A methionine on one of the target's helices sits in the middle of this site, where the CDR2 and CDR3 loops of a nanobody meet. The target is a DUF982 domain-containing protein from Mesorhizobium, possibly just one domain of it. Every structure and binding effect here is computed, not measured.

Target sequence: MNCDRDGSRHSSSERITPLRRCCLRSQGVAVMRDEQFDIPVTIESERIGRPLAVTRTVQAASLLVDKWPDEKRGPKYRAALKAMMDAMEQRRAVGSARRAFAAAAKEADVFVREGRH

Starting nanobody: QVQLVESGGGSVQAGGSLRLSCAASGSTSGYNLMGWFRQAPGKEREGVAALIRNVDFSYYANSVKGRFTVSLDNAKNTVYLQMNSLKPEDTALYYCAAARPNPLGLLGPSAYGYWGQGTQVTVSA

Predicted structure:
Amino acid sequence: MNCDRDGSRHSSSERITPLRRCCLRSQGVAVMRDEQFDIPVTIESERIGRPLAVTRTVQAASLLVDKWPDEKRGPKYRAALKAMMDAMEQRRAVGSARRAFAAAAKEADVFVREGRH
Amino acid sequence: QVQLVESGGGSVQAGGSLRLSCAASGSTSGYNLMGWFRQAPGKEREGVAALIRNVDFSYYANSVKGRFTVSLDNAKNTVYLQMNSLKPEDTALYYCAAARPNPLGLLGPSAYGYWGQGTQVTVSA
């Protein structure tokens, strides 16, 4: 048991900064966090209306759930949504999730670029 | 305005199977996130499985992957949880829940606004 942490504890469902924790494994509640991509993924579709730089895991997941063309939800789409959830649970590297999102964007024919250039 | 009624709980020996049902009624439009949760005595409620009805997407807690399957019958507005290879640690009160989709909260109980009354699952060694 390590008690040198800030003593912040996970509370149910509220935004919590896990500053330092004395007791790990506090009943297995996962901490979901919005994570920033290492480089942006730019997409464009009629539903979005203009090029949009996607820079964060919550942003990407929201687009997959709410703004993705129904007919374009193939295997890469399903992998990307899982990858975003895994990254927000710190069970996958954010760069890996970003690449999965880029692959979903290519599958859906909405991919513009990765990176600023 | 969403009502959820679970059924299908019961007692089974380890290694057995059960299928839980969750019938949804009321103003369900837009409540495409459906989740299964469980709570053992003295423990926090934990997410087990979730699905998003309109995108054919399911998500599972690591402890149940490969053993549990969530599915949907749109005609009956009913979500199922097929539980195979049950273990004593699966013993809990199981809840169905509904929400508008929220990618931060697929297995987080705070993301869900409507809950059923729960159905008991007991797995004996």

Numbering runs sequentially along each chain, with no antibody scheme. The methionine is target M85, and the binder's Y59 and L106 both rest on it. CDR2 also covers target R73, Y77, L81 and K82, while CDR3 reaches M32, V58, A61 and V65. The starting design is our first running best.

## Mutant 1: positions 103 and 104

We begin in CDR3 with P to N at position 103 and L to G at position 104. P103 touches target A61, and L104 lies against M32 and V58. The predicted verdict is reduced binding. The mutant finds no reliable pose, so we have no new contacts to read. Losing a rigid proline and a nonpolar side chain together probably loosens the loop.

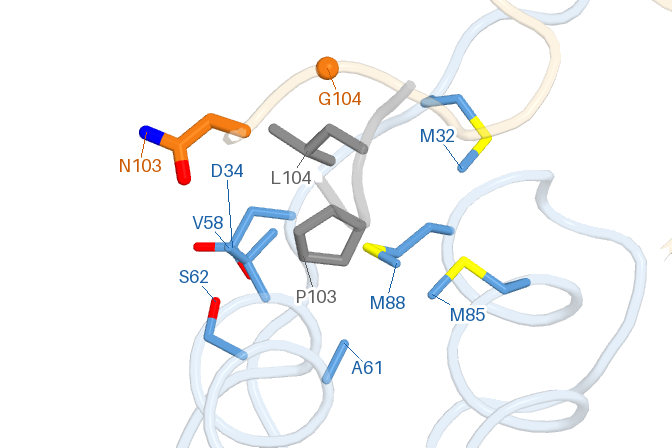
P to N at 103 and L to G at 104, overlaid on the earlier pose near target M32, V58 and A61, with old side chains gray, new ones orange and target residues blue. The close-ups each come from a single predicted structure, whose polar contacts are dashed; some don't hold up in repeat predictions, and the text doesn't count them.

## Mutant 2: positions 57 and 110

Here we have F to I at position 57 and S to G at position 110. F57 lies on target L81 and K82, while S110 has no lasting contact. This variant is predicted to bind less tightly than the running best, and its placement is uncertain. I suspect isoleucine cannot replace the ring's broad face, though the glycine may contribute.

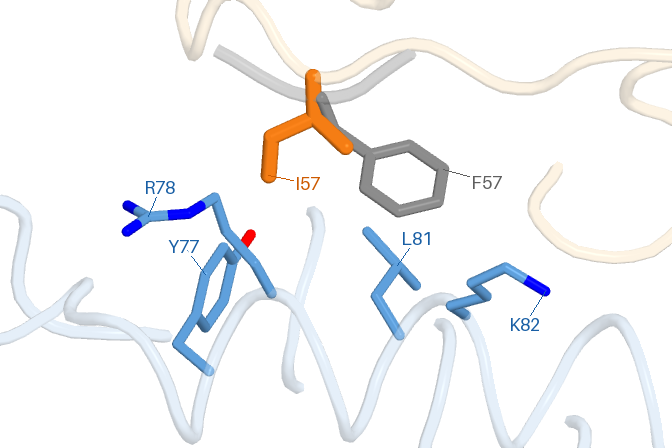
F to I at 57, overlaid on the earlier pose by target L81 and K82.

## Mutant 3: position 55

V to E at position 55 replaces a valine that sits against target R73 and Y77. The prediction: a worse binder, with no settled pose. Glutamate might pair with the arginine in principle, but burying a carboxylate in a spot suited to a small nonpolar group probably costs more.

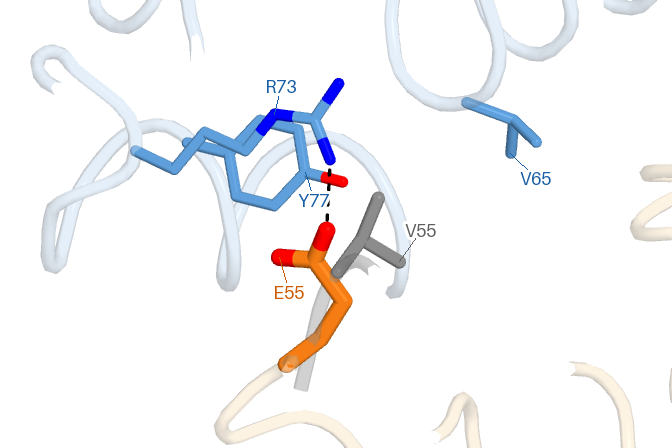
V to E at 55, with target V65, R73 and Y77.

## Mutant 4: position 110

S to D at position 110 changes a serine that stays clear of the target. If it goes ahead, we expect the running best to be roughly matched, so we leave it out. The pose shifts and binder P103 picks up target S62, but the aspartate finds no steady partner, which may be why its charge matters little.

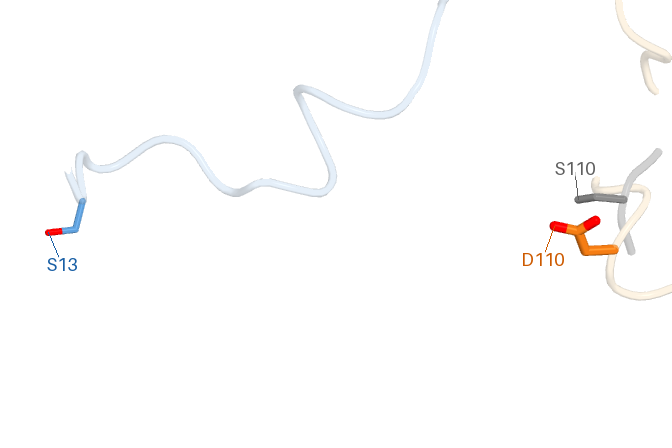
S to D at 110, with target S13.

## Mutant 5: position 55

V to P at position 55 returns to the valine on target R73 and Y77. On this prediction, binding would be about the same, and the valine stays. Proline keeps both contacts, while binder F57 gains target R78 and P103 gains S62. Compact and nonpolar seems to be enough here.

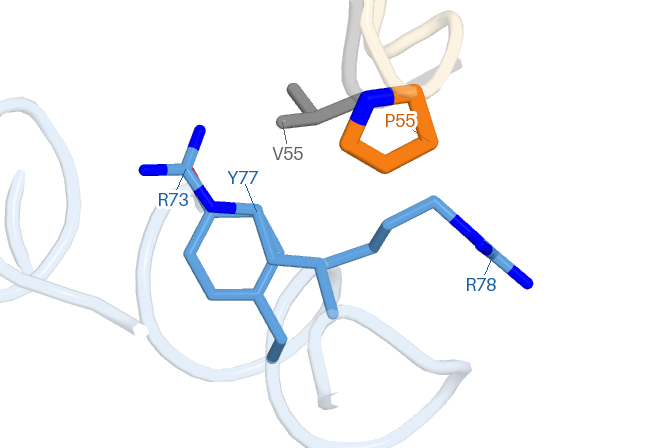
V to P at 55, with the old binder overlaid on the new pose near target R73, Y77 and R78.

## Mutant 6: positions 55 and 57

V to L at position 55 comes with F to R at position 57, altering the contacts with target R73 and Y77 and with L81 and K82. The computed verdict is reduced binding, and no dependable pose emerges. Arginine would bring positive charge up to K82, and leucine may be too long; either could be responsible.

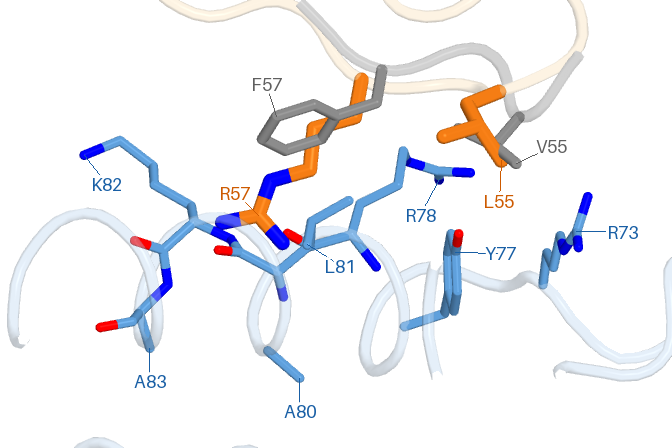
V to L at 55 and F to R at 57, overlaid on the earlier pose by target R73, Y77, L81 and K82.

## Mutant 7: position 52

I to R at position 52 replaces an isoleucine that only grazes target V65. This variant should bind less tightly than the running best, and the model cannot place it with confidence. A long, charged side chain probably fits poorly beside that nonpolar patch, or disturbs the base of CDR2.

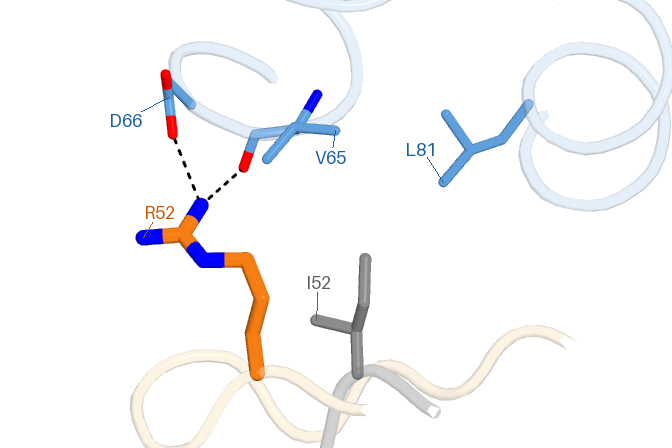
I to R at 52, with target V65, D66 and L81.

## Mutant 8: positions 54 and 58

Next come N to K at position 54 and S to G at position 58. N54 makes a backbone hydrogen bond with target R73, and S58 has no regular partner. The prediction: a far better binder, and the new running best. K54 forms a salt bridge with target D66, and binder I52 settles onto V65 as P101 leaves it. The charge pair is the likeliest cause, but G58, though it makes no steady contact, could help the loop adjust.

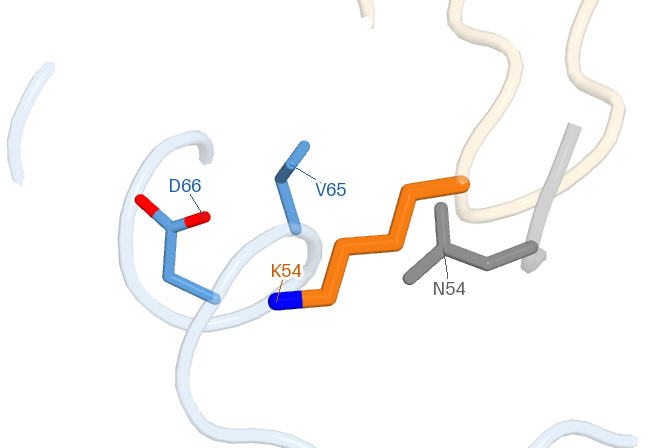
N to K at 54, with target V65 and D66.

## Mutant 9: positions 52, 55, 59 and 106

This mutant combines I to W at position 52, V to Y at position 55, Y to M at position 59 and L to Y at position 106. I52 and V55 now both touch target V65, and V55 has a backbone hydrogen bond with R78. Y59 hydrogen-bonds to D86, E89 and R91 and shares M85 with L106. If these go ahead, the running best is predicted to remain much the better binder. No clear pose survives. The added rings may crowd the helices, and methionine cannot reproduce the tyrosine's hydrogen bonding.

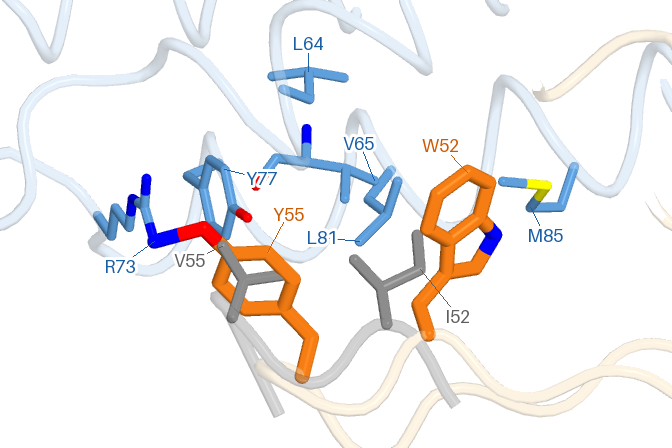
V to Y at 55 and I to W at 52, with target V65, R73, Y77 and L81.

## Mutant 10: positions 31, 53, 107 and 108

The mutations are Y to I at position 31, R to K at position 53, L to F at position 107 and G to L at position 108. Of the old residues, only L107 reaches the target, brushing E89. On this prediction, binding would be stronger, and all four carry forward.

F107 lies against E89, L108 skims target A30 and V31, and I31 and K53 make no steady contact. Binder K54 gains V65, while Y59 loses its hydrogen bond to E89 and L104 loses contact with R33. Extra nonpolar coverage at this edge plausibly explains the gain, though no mutation is tested alone.

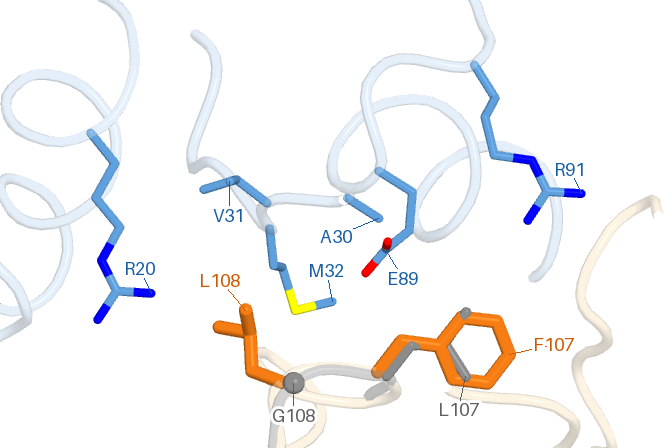
L to F at 107 and G to L at 108, with target A30, V31, M32 and E89.

## Mutant 11: position 105

G to Q at position 105 adds a side chain where glycine hardly reaches target M32. The predicted verdict is improved binding, and this becomes the running best. Q105 hydrogen-bonds to the backbone of M32 and lies against M32 and V58, while binder L104 trades V58 for V65. Glutamine seems to fill a gap and tether the target's loop, and as the only mutation it earns the credit.

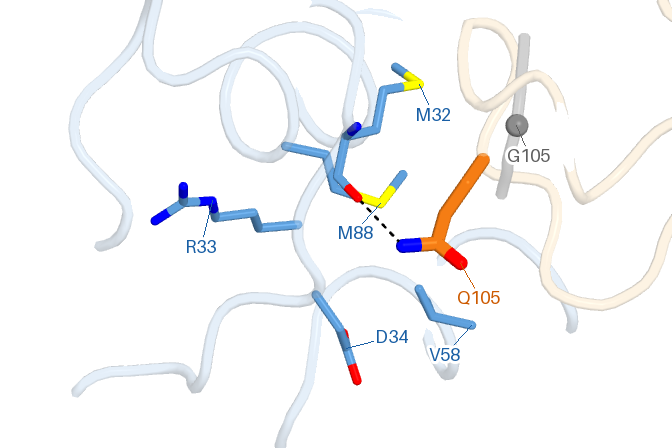
G to Q at 105, with target M32, R33 and V58.

## Mutant 12: positions 59 and 109

We pair Y to F at position 59 with P to R at position 109. Y59 rests on target M85, D86 and E89, with hydrogen bonds to D86, R91 and the backbone of M85 and D86; P109 has no stable contact. This variant is expected to bind far less tightly than the running best.

F59 touches only L81 and M85, and R109 finds no partner. The pose shifts: binder V55 moves from V65 to R73 and Y77, and Y60 and N62 let go of R91. The missing hydroxyl is the natural suspect, but the proline may also have shaped CDR3.

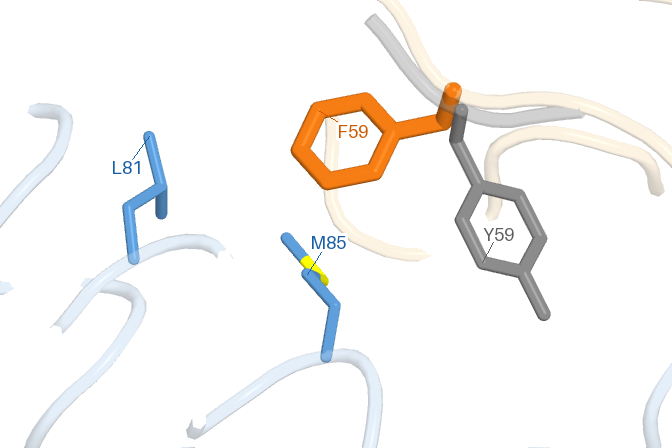
Y to F at 59, with the old binder overlaid on the new pose by target L81 and M85.

## Mutant 13: positions 107 and 108

F to G at position 107 is joined by L to N at position 108. F107 covers target M32 and E89, and L108 lightly touches V31 and M32. The prediction: a worse binder. G107 only grazes V29, and N108 holds nothing. Binder Y59 gains M32 and a hydrogen bond to E89, but both it and Y60 lose their bonds to R91. Nonpolar bulk here seems to help seat the neighboring interface.

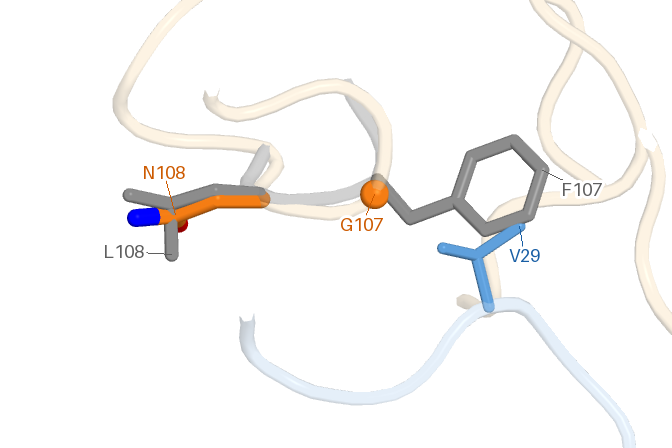
F to G at 107 and L to N at 108, with the old binder overlaid on the new pose near target V29.

## Mutant 14: positions 57, 59, 104 and 106

Here the mutations are F to R at position 57, Y to R at position 59, L to V at position 104 and L to S at position 106. F57 covers target L81 and K82, Y59 and L106 flank M85, and L104 lies on A61, S62 and V65. With these in place, we expect the running best to stay far ahead. The pose is undefined, probably because so much central packing disappears at once.

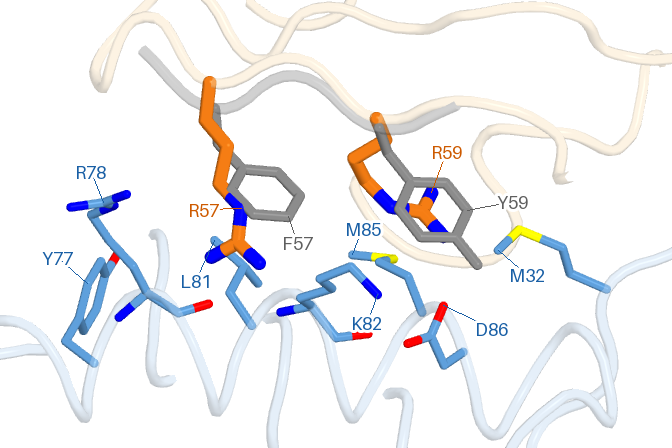
Y to R at 59 and F to R at 57, overlaid on the earlier pose by target L81, K82, M85 and D86.

## Mutant 15: positions 54 and 102

K to Q at position 54 and N to V at position 102 replace the salt-bridge partner of target D66 and a hydrogen-bond partner of S62. On this prediction, binding would be much weaker, with no trustworthy pose. Glutamine lacks the charge and valine the polar group, so both links are presumably lost, though we cannot divide the cost between them.

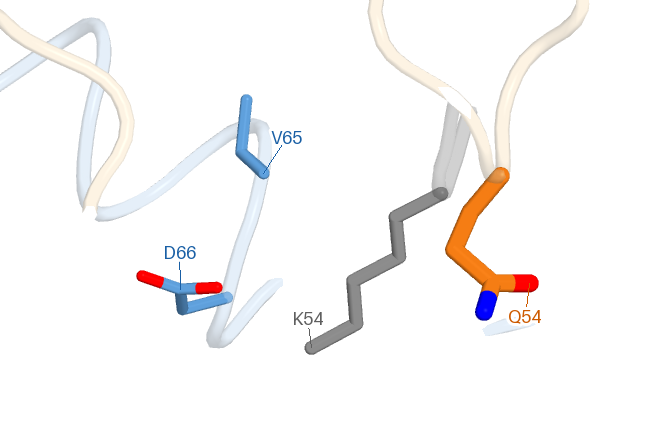
K to Q at 54, overlaid on the earlier pose by target V65 and D66.

## Mutant 16: positions 57 and 108

F to V at position 57 comes with L to W at position 108. F57 sits on target L81 and K82, and L108 just reaches V31 and M32. The computed verdict is sharply reduced binding, and the model settles on no pose. Valine is probably too short to cover L81, while tryptophan may be too large for the edge.

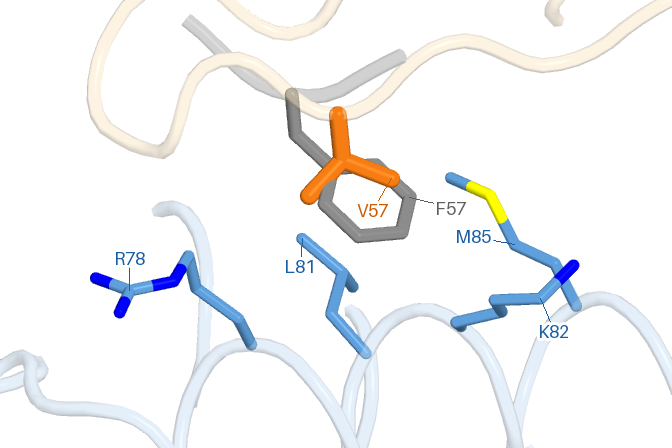
F to V at 57, with target R78, L81, K82 and M85.

## Mutant 17: positions 59 and 109

Y to R at position 59 is paired with P to R at position 109. Y59 ties together target M85, D86, E89 and R91, while P109 stands clear. This variant is predicted to bind far less tightly than the running best.

R59 keeps M85 and forms salt bridges with D86 and E89, but it sits near the like charge of R91. R109 grazes Q27. The pose shifts, pulling binder Y60 and N62 off R91 and L104 off V65. The salt bridges apparently cannot offset this, although R109, shared with mutant 12, could be at fault in both.

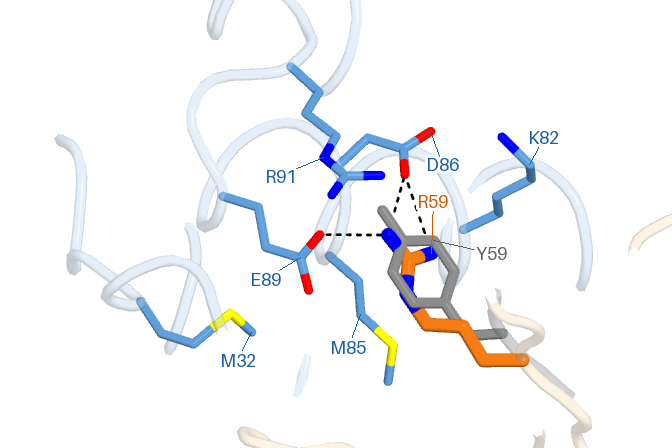
Y to R at 59, with target M85, D86, E89 and R91.

## The overall best and the target's preferences

The overall best is mutant 11, which has a confidently modelled interface and is predicted to bind far better than the start. It carries I31, K53, K54, G58, Q105, F107 and L108.

Final sequence: QVQLVESGGGSVQAGGSLRLSCAASGSTSGINLMGWFRQAPGKEREGVAALIKKVDFGYYANSVKGRFTVSLDNAKNTVYLQMNSLKPEDTALYYCAAARPNPLQLFLPSAYGYWGQGTQVTVSA

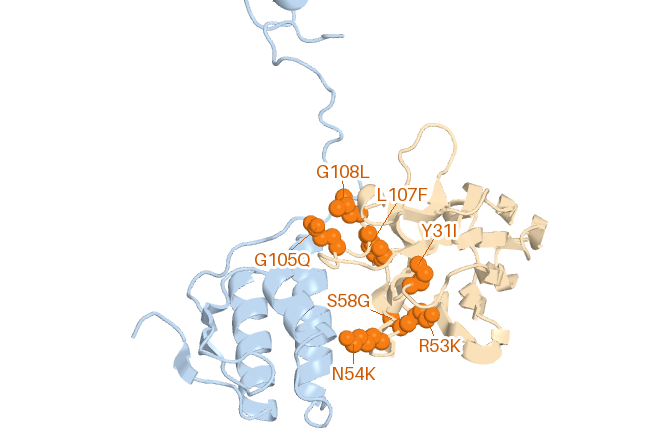
The whole final complex, with the target pale blue, the binder pale orange and side chains that differ from the start as orange spheres.

In CDR2, the predictions favor lysine at 54 facing target D66, and compact nonpolar residues at 52 and 55 against V65. They favor keeping phenylalanine at 57 over L81 and K82, and tyrosine at 59 to pack on M85 and hydrogen-bond to D86 and R91. Binder Y60 and N62 also hold R91.

In CDR3, they favor glutamine at 105 against the target's M32 backbone and nonpolar bulk at 107 and 108 along the edge. Binder N102 supplies a hydrogen bond to S62, while P103, L104 and L106 cover the helices from V58 to V65 and at M85.

They disfavor arginine at 52, glutamate at 55, shrinking the CDR3 packing residues, and replacing F57 or Y59. Much of that evidence comes from combined mutations; the cleanest single results are the gain from Q105 and the losses from R52 and E55.